# Mutating a minibinder against cyclic pyranopterin monophosphate synthase

The target was cyclic pyranopterin monophosphate synthase from *Bordetella pertussis*.

Target sequence: MSTTPTLSHLDESGQIRMVDVGHKTDTDRVAIARGSVRMNATAYGLLTQPGQGKGEVLNTARVAAVLAAKRCAELIPLCHSLPLAFVGIDFELDEAAHSVHIRATCRTQYKTGVEMEAMTACSVAALTIYDMCKAADKGIVIEQIRLQYKAGGKSGEWRND

Starting binder: QRRRYSSFDDEEFNQLLYDLFKAQSNGGSSSSAIDRALKKIYRFLKKSGFSNSKIIKILEKLL

Folding the sequences together gives this model.
Amino acid sequence: MSTTPTLSHLDESGQIRMVDVGHKTDTDRVAIARGSVRMNATAYGLLTQPGQGKGEVLNTARVAAVLAAKRCAELIPLCHSLPLAFVGIDFELDEAAHSVHIRATCRTQYKTGVEMEAMTACSVAALTIYDMCKAADKGIVIEQIRLQYKAGGKSGEWRND
Amino acid sequence: QRRRYSSFDDEEFNQLLYDLFKAQSNGGSSSSAIDRALKKIYRFLKKSGFSNSKIIKILEKLL
């Protein structure tokens, strides 16, 4: 077993190539990514205002994230195109921090994992919240986009504590 | 304190996108199937609170 990690998508000569998955079988794959969007009190108040009731910002972010996840291979050059079975986006509103916490879940049955799809969905959800709230706060910060959980394939389960 | 916000039916939206993808993949006979799939997505987005102009923009990105 290798004891030295190497960069993804490089062969032994250091040249870029996509990972060959043609001989792998499909397995159930899950990934969860998280991130946060921190804003001022004015923007947070407008985002959470009752009477809009519908969370138009958050629903727009959800649509954008789902579409982005399904197009991840178009955005990230060395990712395989894969058939996503499910993309779900959950939001948690944090009044004390004036933040929206994002959880993006991707599932498929395929030859490779869906970590990049979950990360892309989370990132685009965050960007969409930024775009829709930026008139009220030019200083919005997108923070801590990271993989939280993955499972499936030969590497099994991994979790970010 | 944090509050969970979830007013959008992810299962329904994922199924609608799957149906559109399937219609797009089936060549030849797909124009009316694509139109039907798009109309279902339109109705879902309308129910979810999107304005007509936003829905049109979203549908254009799906094609």

All structures and binding outcomes here were predicted by computation, and none was measured in an assay.

## 1. Phe8Tyr, Glu11Tyr, Lys54Arg

In the starting binder, Phe8 lay against the target's helical Asn59, Arg62 and Val63, Glu11 touched target Phe86, and Lys54 formed a salt bridge with target Glu56. The mutant was predicted to bind about as well, so the start remained the running best. The binder shifted, and neither tyrosine held a steady contact. Arg54, still positive, kept the salt bridge, and new contacts from binder Arg4 may have offset the losses.

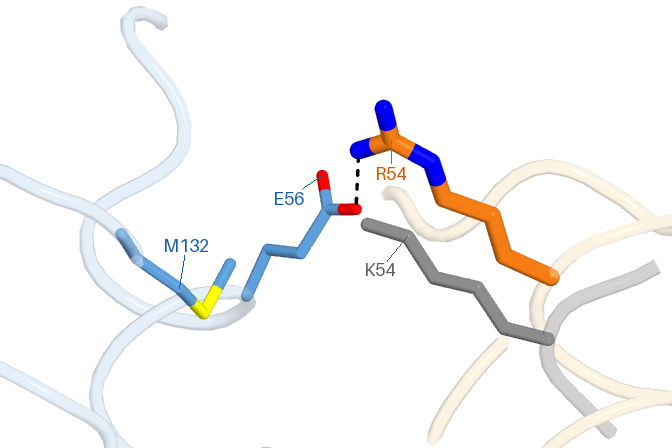
Lys54Arg near target Glu56 and Met132, with the old side chain gray, the new one orange and target residues blue. Only one of the repeated predictions is pictured each time, with dashes for its possible hydrogen bonds; the text goes by what most predictions agree on, which may be fewer bonds.

## 2. Phe21Glu, Ile58Val, Lys61Met

Binder Phe21 had no lasting contact, Ile58 rested on target Val63, and the backbone of Lys61 hydrogen-bonded to target Arg71. Together, the mutations were predicted to boost binding greatly, giving a new running best.

Met61 kept the backbone bond and added packing against target Leu67, Val58 stayed on Val63, and Glu21 grazed target Lys70. Covering a hydrophobic leucine and placing an acid near a lysine could both have helped, though neither was tested alone.

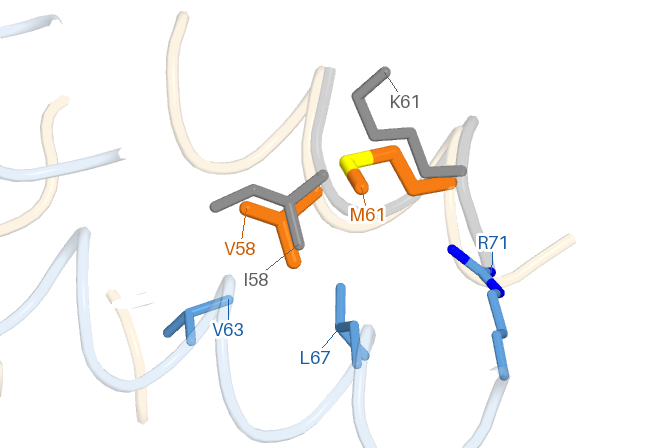
Lys61Met and Ile58Val with target Val63, Leu67 and Arg71.

## 3. Asn14Met, Ser48Asp, Phe50Met

Asn14, in the binder's first helix, touched the target strand at Phe86 and Val87 and hydrogen-bonded to the Val87 backbone. Ser48 bonded through its backbone to target Asn59, while Phe50 covered target Asn59, Thr60 and Val63. Predicted binding hardly moved, and the running best stood.

Met14 traded the hydrogen bond for packing on target Leu84, perhaps an even exchange. Asp48 kept its backbone bond, and Met50 no longer reached Val63.

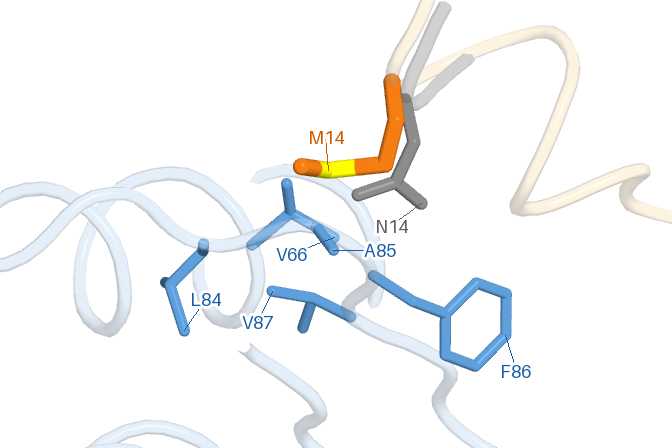
Asn14Met beside target Leu84, Phe86 and Val87.

## 4. Asn14Val, Ser48Phe

This mutant again replaced Asn14, bonded to target Val87, and Ser48, bonded to target Asn59. It was far inferior by the score and was dropped. No reliable pose emerged, so its contacts were unknown. Valine may have offered neither asparagine's hydrogen bond nor methionine's reach, or phenylalanine may have been too bulky at position 48.

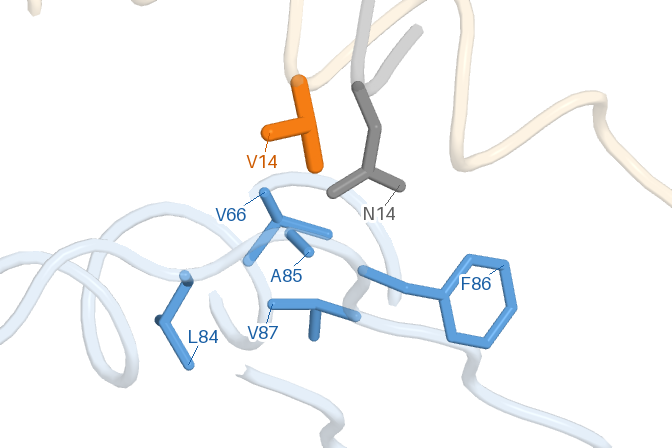
Asn14Val with target Val66, Phe86 and Val87.

## 5. Arg2Asn, Tyr5Glu, Ser6Gly

In the binder's N-terminal loop, Arg2 paired with target Glu92, Tyr5 contacted target Gly55, Leu58 and Arg62, and Ser6 brushed Arg62. The combination was predicted to strengthen binding and became the running best.

Asn2 had no regular partner, Glu5 only skimmed target Leu58 and Arg62, and Gly6 just reached target Asn59. These sparser contacts did not explain the gain.

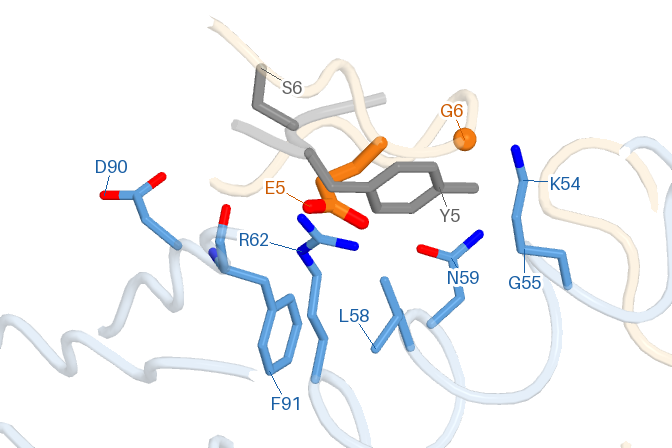
Tyr5Glu and Ser6Gly near target Gly55, Leu58, Asn59 and Arg62.

## 6. Asp10Gly, Asn14Gly, Leu17Trp

Along the binder's first helix, Asp10 sat on target Phe86 and Gly88, Asn14 on Phe86 and Val87, and Leu17 on target Lys70. The set was computed to be highly unfavorable and was discarded. The binder could not be placed with confidence. The glycines removed side chains facing the strand and probably loosened the helix, although the large tryptophan could also have interfered.

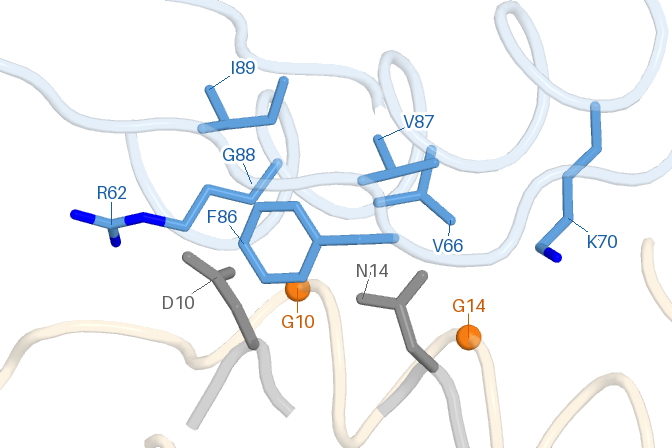
Asp10Gly and Asn14Gly opposite target Phe86, Val87 and Gly88.

## 7. Glu5His, Phe8Glu

Binder Glu5 lightly touched target Leu58 and Arg62, while Phe8 lay on target Asn59, Arg62 and Val63. This mutant was predicted to bind far worse than the running best, and its pose was uncertain. A plausible cause was putting a charge where an aromatic ring had covered nonpolar surface, but His5 may have contributed.

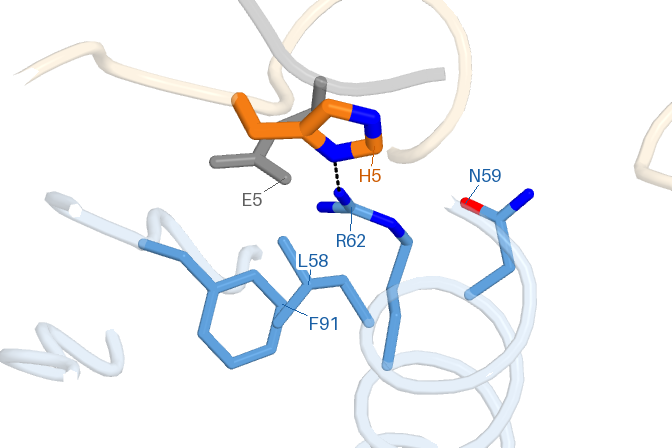
Glu5His with target Leu58, Asn59, Arg62 and Phe91.

## 8. Glu5Asp, Gly6Asn, Ser48Val

Binder Glu5 and Gly6 made glancing contacts with the target helix, and Ser48 bonded to target Asn59. The mutations were computed to be roughly neutral and were not kept. Asp5 and Asn6 had no steady partners, Val48 retained the bond, and binder Leu17 gained target Leu67. Position 48 bonded through its backbone, which likely allowed some freedom in its side chain.

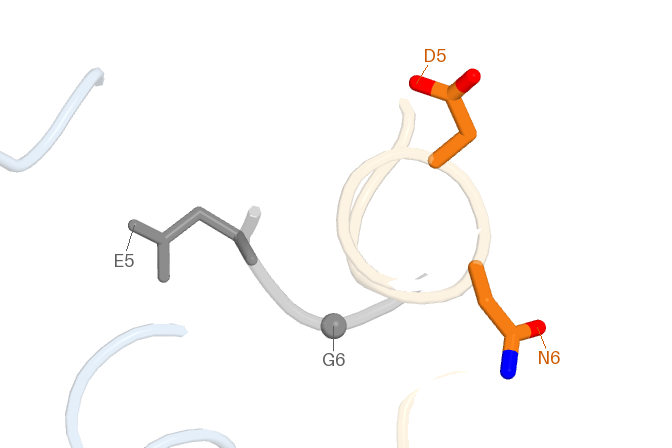
Glu5Asp and Gly6Asn, with the old binder laid onto the new pose and no target residue near enough to draw.

## 9. Gln1Gly, Arg3Asn, Lys54Ile

Binder Gln1 had no stable contact, Arg3 grazed target Phe91, and Lys54 was salt-bridged to target Glu56. The changes were predicted to weaken binding slightly, so the running best held.

Ile54 still touched Glu56 but could not pair with its charge, and binder Ser48 lost its bond to target Asn59. These losses may have outweighed gains that included a salt bridge from binder Asp10 to target Arg62.

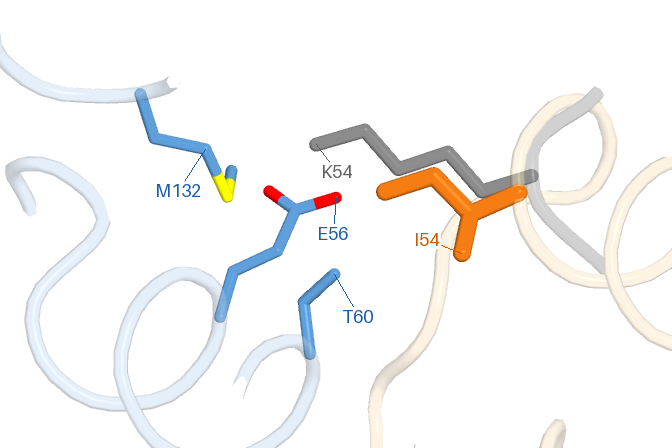
Lys54Ile near target Glu56, Thr60 and Met132.

## 10. Phe8Thr, Asp10Leu, Met61Gln

Binder Phe8 covered the target helix around Val63, Asp10 met target Phe86 and Gly88, and Met61 contacted target Leu67 and Arg71. Replacing them was predicted to diminish binding sharply, and the mutant was set aside. It had no dependable pose. Polar residues at 8 and 61 probably gave up hydrophobic packing, but their effect could not be separated from that of Leu10.

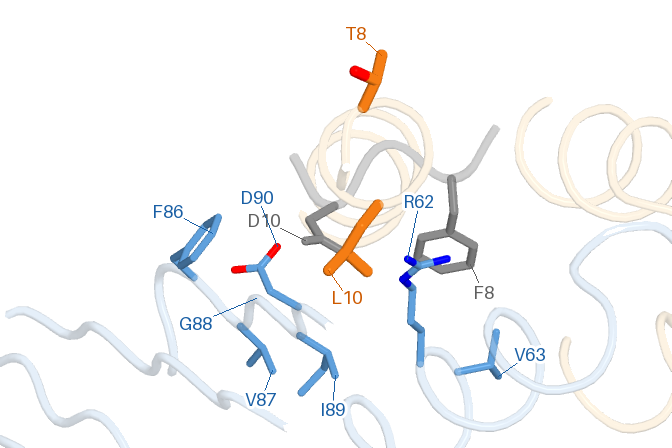
Asp10Leu and Phe8Thr with target Arg62, Val63, Phe86 and Gly88.

## 11. Glu5Tyr, Glu11Val, Leu17Tyr

Binder Glu5 skimmed target Leu58 and Arg62, Glu11 leaned on target Phe86, and Leu17 on target Lys70. By the score, the mutant was inferior to the running best.

Tyr5 packed against target Gly55, Leu58 and Leu93, Val11 stayed on Phe86, and Tyr17 added target Leu67 and a hydrogen bond to target Arg71. However, binder Asn14 lost its packing on target Val87, and binder Glu21 its salt bridge to Lys70. The larger residue at 17 may have disturbed these helical neighbors.

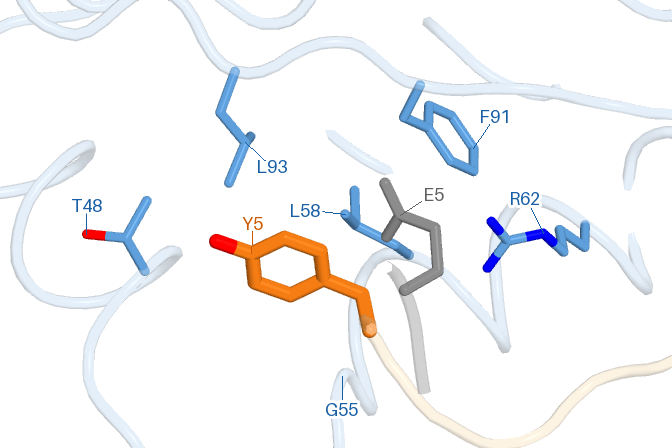
Glu5Tyr among target Gly55, Leu58, Arg62 and Leu93.

## 12. Arg4Lys, Asp35Gln, Phe50Leu

Binder Arg4 and Asp35 lacked steady contacts, whereas the loop residue Phe50 spanned target Asn59, Thr60 and Val63. The mutant was predicted to bind slightly better and took over as the running best.

Lys4 and Gln35 also lacked partners, and Leu50 touched only Asn59. Binder Lys54 now reached target Thr60 and Met132, and binder Leu17 reached target Leu67, so the smaller residue at 50 perhaps let the helices settle closer.

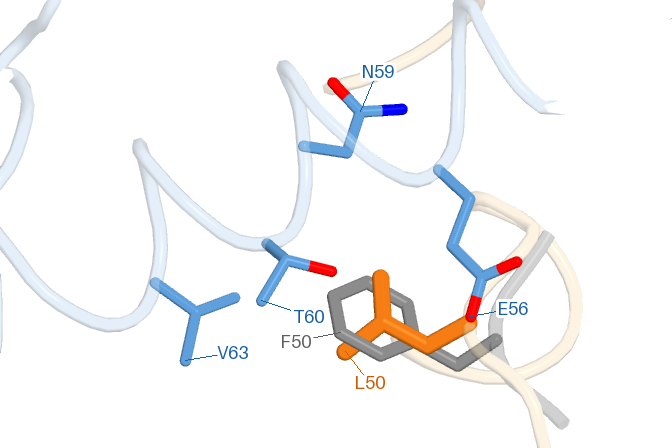
Phe50Leu beside target Asn59, Thr60 and Val63.

## 13. Glu5Gln, Lys54Ile

Binder Glu5 now brushed target Asn59, and Lys54 touched target Thr60 and Met132 while pairing with Glu56. The pair was computed to be favorable, and both mutations entered the running best.

Gln5 hydrogen-bonded to target Arg62, Ile54 lay against Glu56, and binder Leu62 gained target Leu67. Lys54Ile had also appeared in the slightly inferior ninth mutant, suggesting that the benefit depended on Gln5 or on the surrounding sequence.

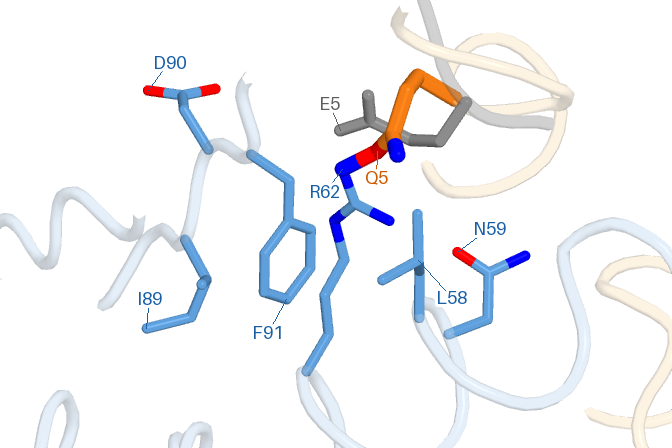
Glu5Gln near target Leu58, Asn59 and Arg62.

## 14. Asp10Thr, Ser32Glu, Ser48Val

Binder Asp10 rested on target Phe86 and Gly88, close to the like charge of target Asp90. Ser32 had no persistent contact, and Ser48 bonded to target Asn59. Predicted to bind worse, this mutant was not carried forward.

Thr10 kept the packing, Glu32 found no partner, and Val48 added packing on Asn59. Binder Asn14 lost its packing on the strand, and binder Glu21 its salt bridge. Threonine and valine, branched near the backbone, suit helices poorly, and Thr10 was the likelier burden because Val48 had been tolerated before.

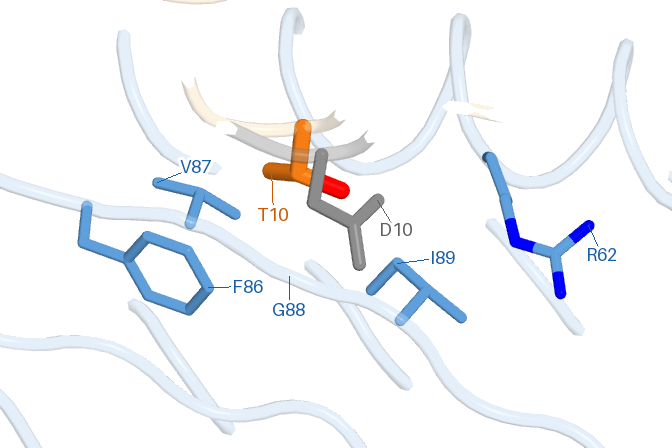
Asp10Thr with target Arg62, Phe86 and Gly88.

## 15. Gln5Pro, Asp10Asn, Ser48Val

Binder Gln5 bonded to target Arg62, Asp10 faced the strand near target Asp90, and Ser48 bonded to target Asn59. The mutant was about level by the score, leaving the running best in place.

Asn10 kept the packing, removed the like charge and hydrogen-bonded to the backbone of target Ile89, while Val48 held on to Asn59. Pro5 lost the Arg62 bond, so gains and losses may have cancelled.

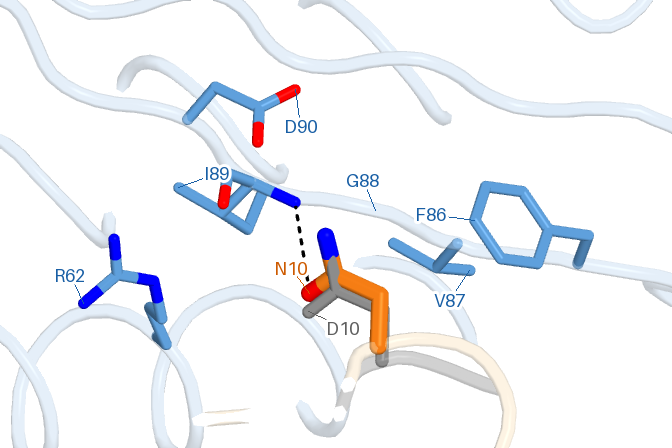
Asp10Asn beside target Phe86, Gly88, Ile89 and Asp90.

## 16. Arg3Tyr, Lys4Leu

Binder Arg3 grazed the target's Lys54, and binder Lys4 packed against it. Predicted binding was essentially unchanged, and neither mutation was kept.

Tyr3 spread over target Asp90, Phe91, Glu92 and Arg103 and bonded to target Arg34. Leu4 added target Leu93 and backbone bonds to target Arg62 and Phe91. The cost of ordering a flexible tail, along with the loss of binder Glu21's salt bridge, may have absorbed any gain.

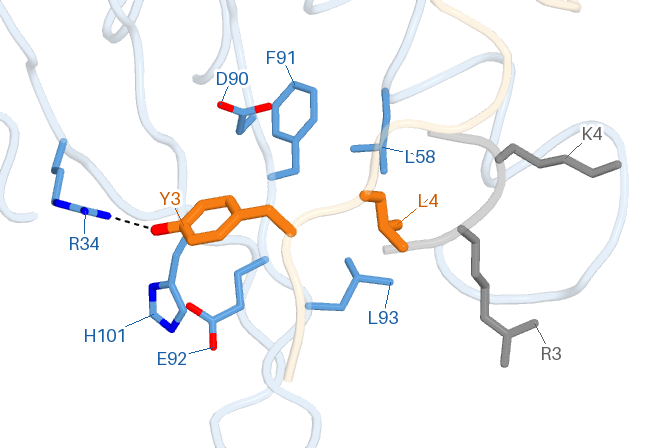
Arg3Tyr and Lys4Leu near target Arg34, Phe91, Glu92 and Leu93, with the old binder laid onto the new pose.

## 17. Arg3Asn, Gln5Asn, Asp10Asn

Binder Arg3 lightly touched target Lys54, Gln5 bonded to target Arg62, and Asp10 sat on target Phe86 and Gly88. The computed effect was negligible, and the running best stayed.

Asn10 hydrogen-bonded to target Ile89 and Asp90, but Asn3 and Asn5 made only faint contacts. Binder Leu17 and Leu62 both left target Leu67, possibly offsetting the new bonds to the strand.

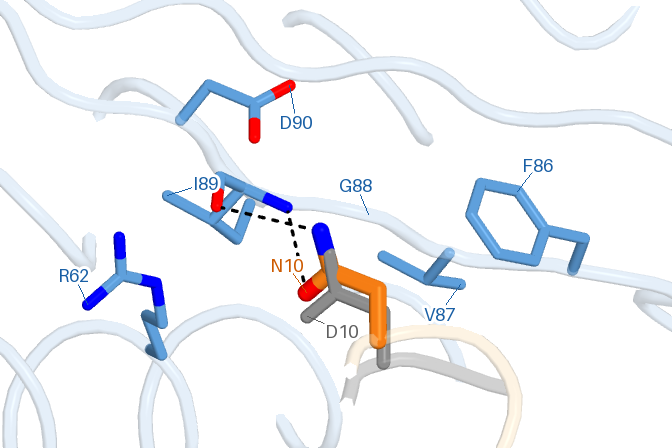
Asp10Asn with target Arg62, Phe86, Ile89 and Asp90.

## The best design and what the predictions favored

The thirteenth mutant was the overall best and was predicted to bind far better than the start. It carried Arg2Asn, Arg4Lys, Tyr5Gln, Ser6Gly, Phe21Glu, Asp35Gln, Phe50Leu, Lys54Ile, Ile58Val and Lys61Met.

Final binder: QNRKQGSFDDEEFNQLLYDLEKAQSNGGSSSSAIQRALKKIYRFLKKSGLSNSIIIKVLEMLL

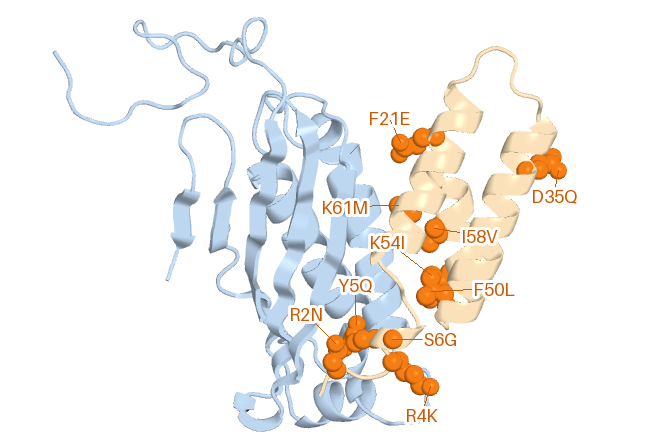
The final complex, with the target pale blue, the binder pale orange and side chains that differ from the start as orange spheres.

Because mutations always came in groups, the preferences of single positions remained inferences. The predictions favored hydrophobic cover for the target helix at Val63, Val66 and Leu67, supplied by binder Phe8, Phe13, Leu17, Val58, Met61 and Leu62. Aliphatic residues at binder positions 50 and 54 sufficed against target Asn59 and Glu56. Around this patch, the favored design had an acid at 21 for target Lys70, a glutamine at 5 for target Arg62, and a modest side chain at 48, whose backbone bonded to Asn59.

Along the target strand from Phe86 to Asp90, the predictions favored aspartate or asparagine at binder position 10. At 14, asparagine bonded to the strand's backbone, and methionine was tolerated.

The combinations to avoid were those with glutamate or threonine at binder position 8, glycine or leucine at 10, glycine or valine at 14, glutamine at 61, or large aromatics at 17 or 48. Extra contacts from the N-terminal tail brought no clear predicted benefit, and the predictions instead favored preserving the contacts with the target's helix and strand.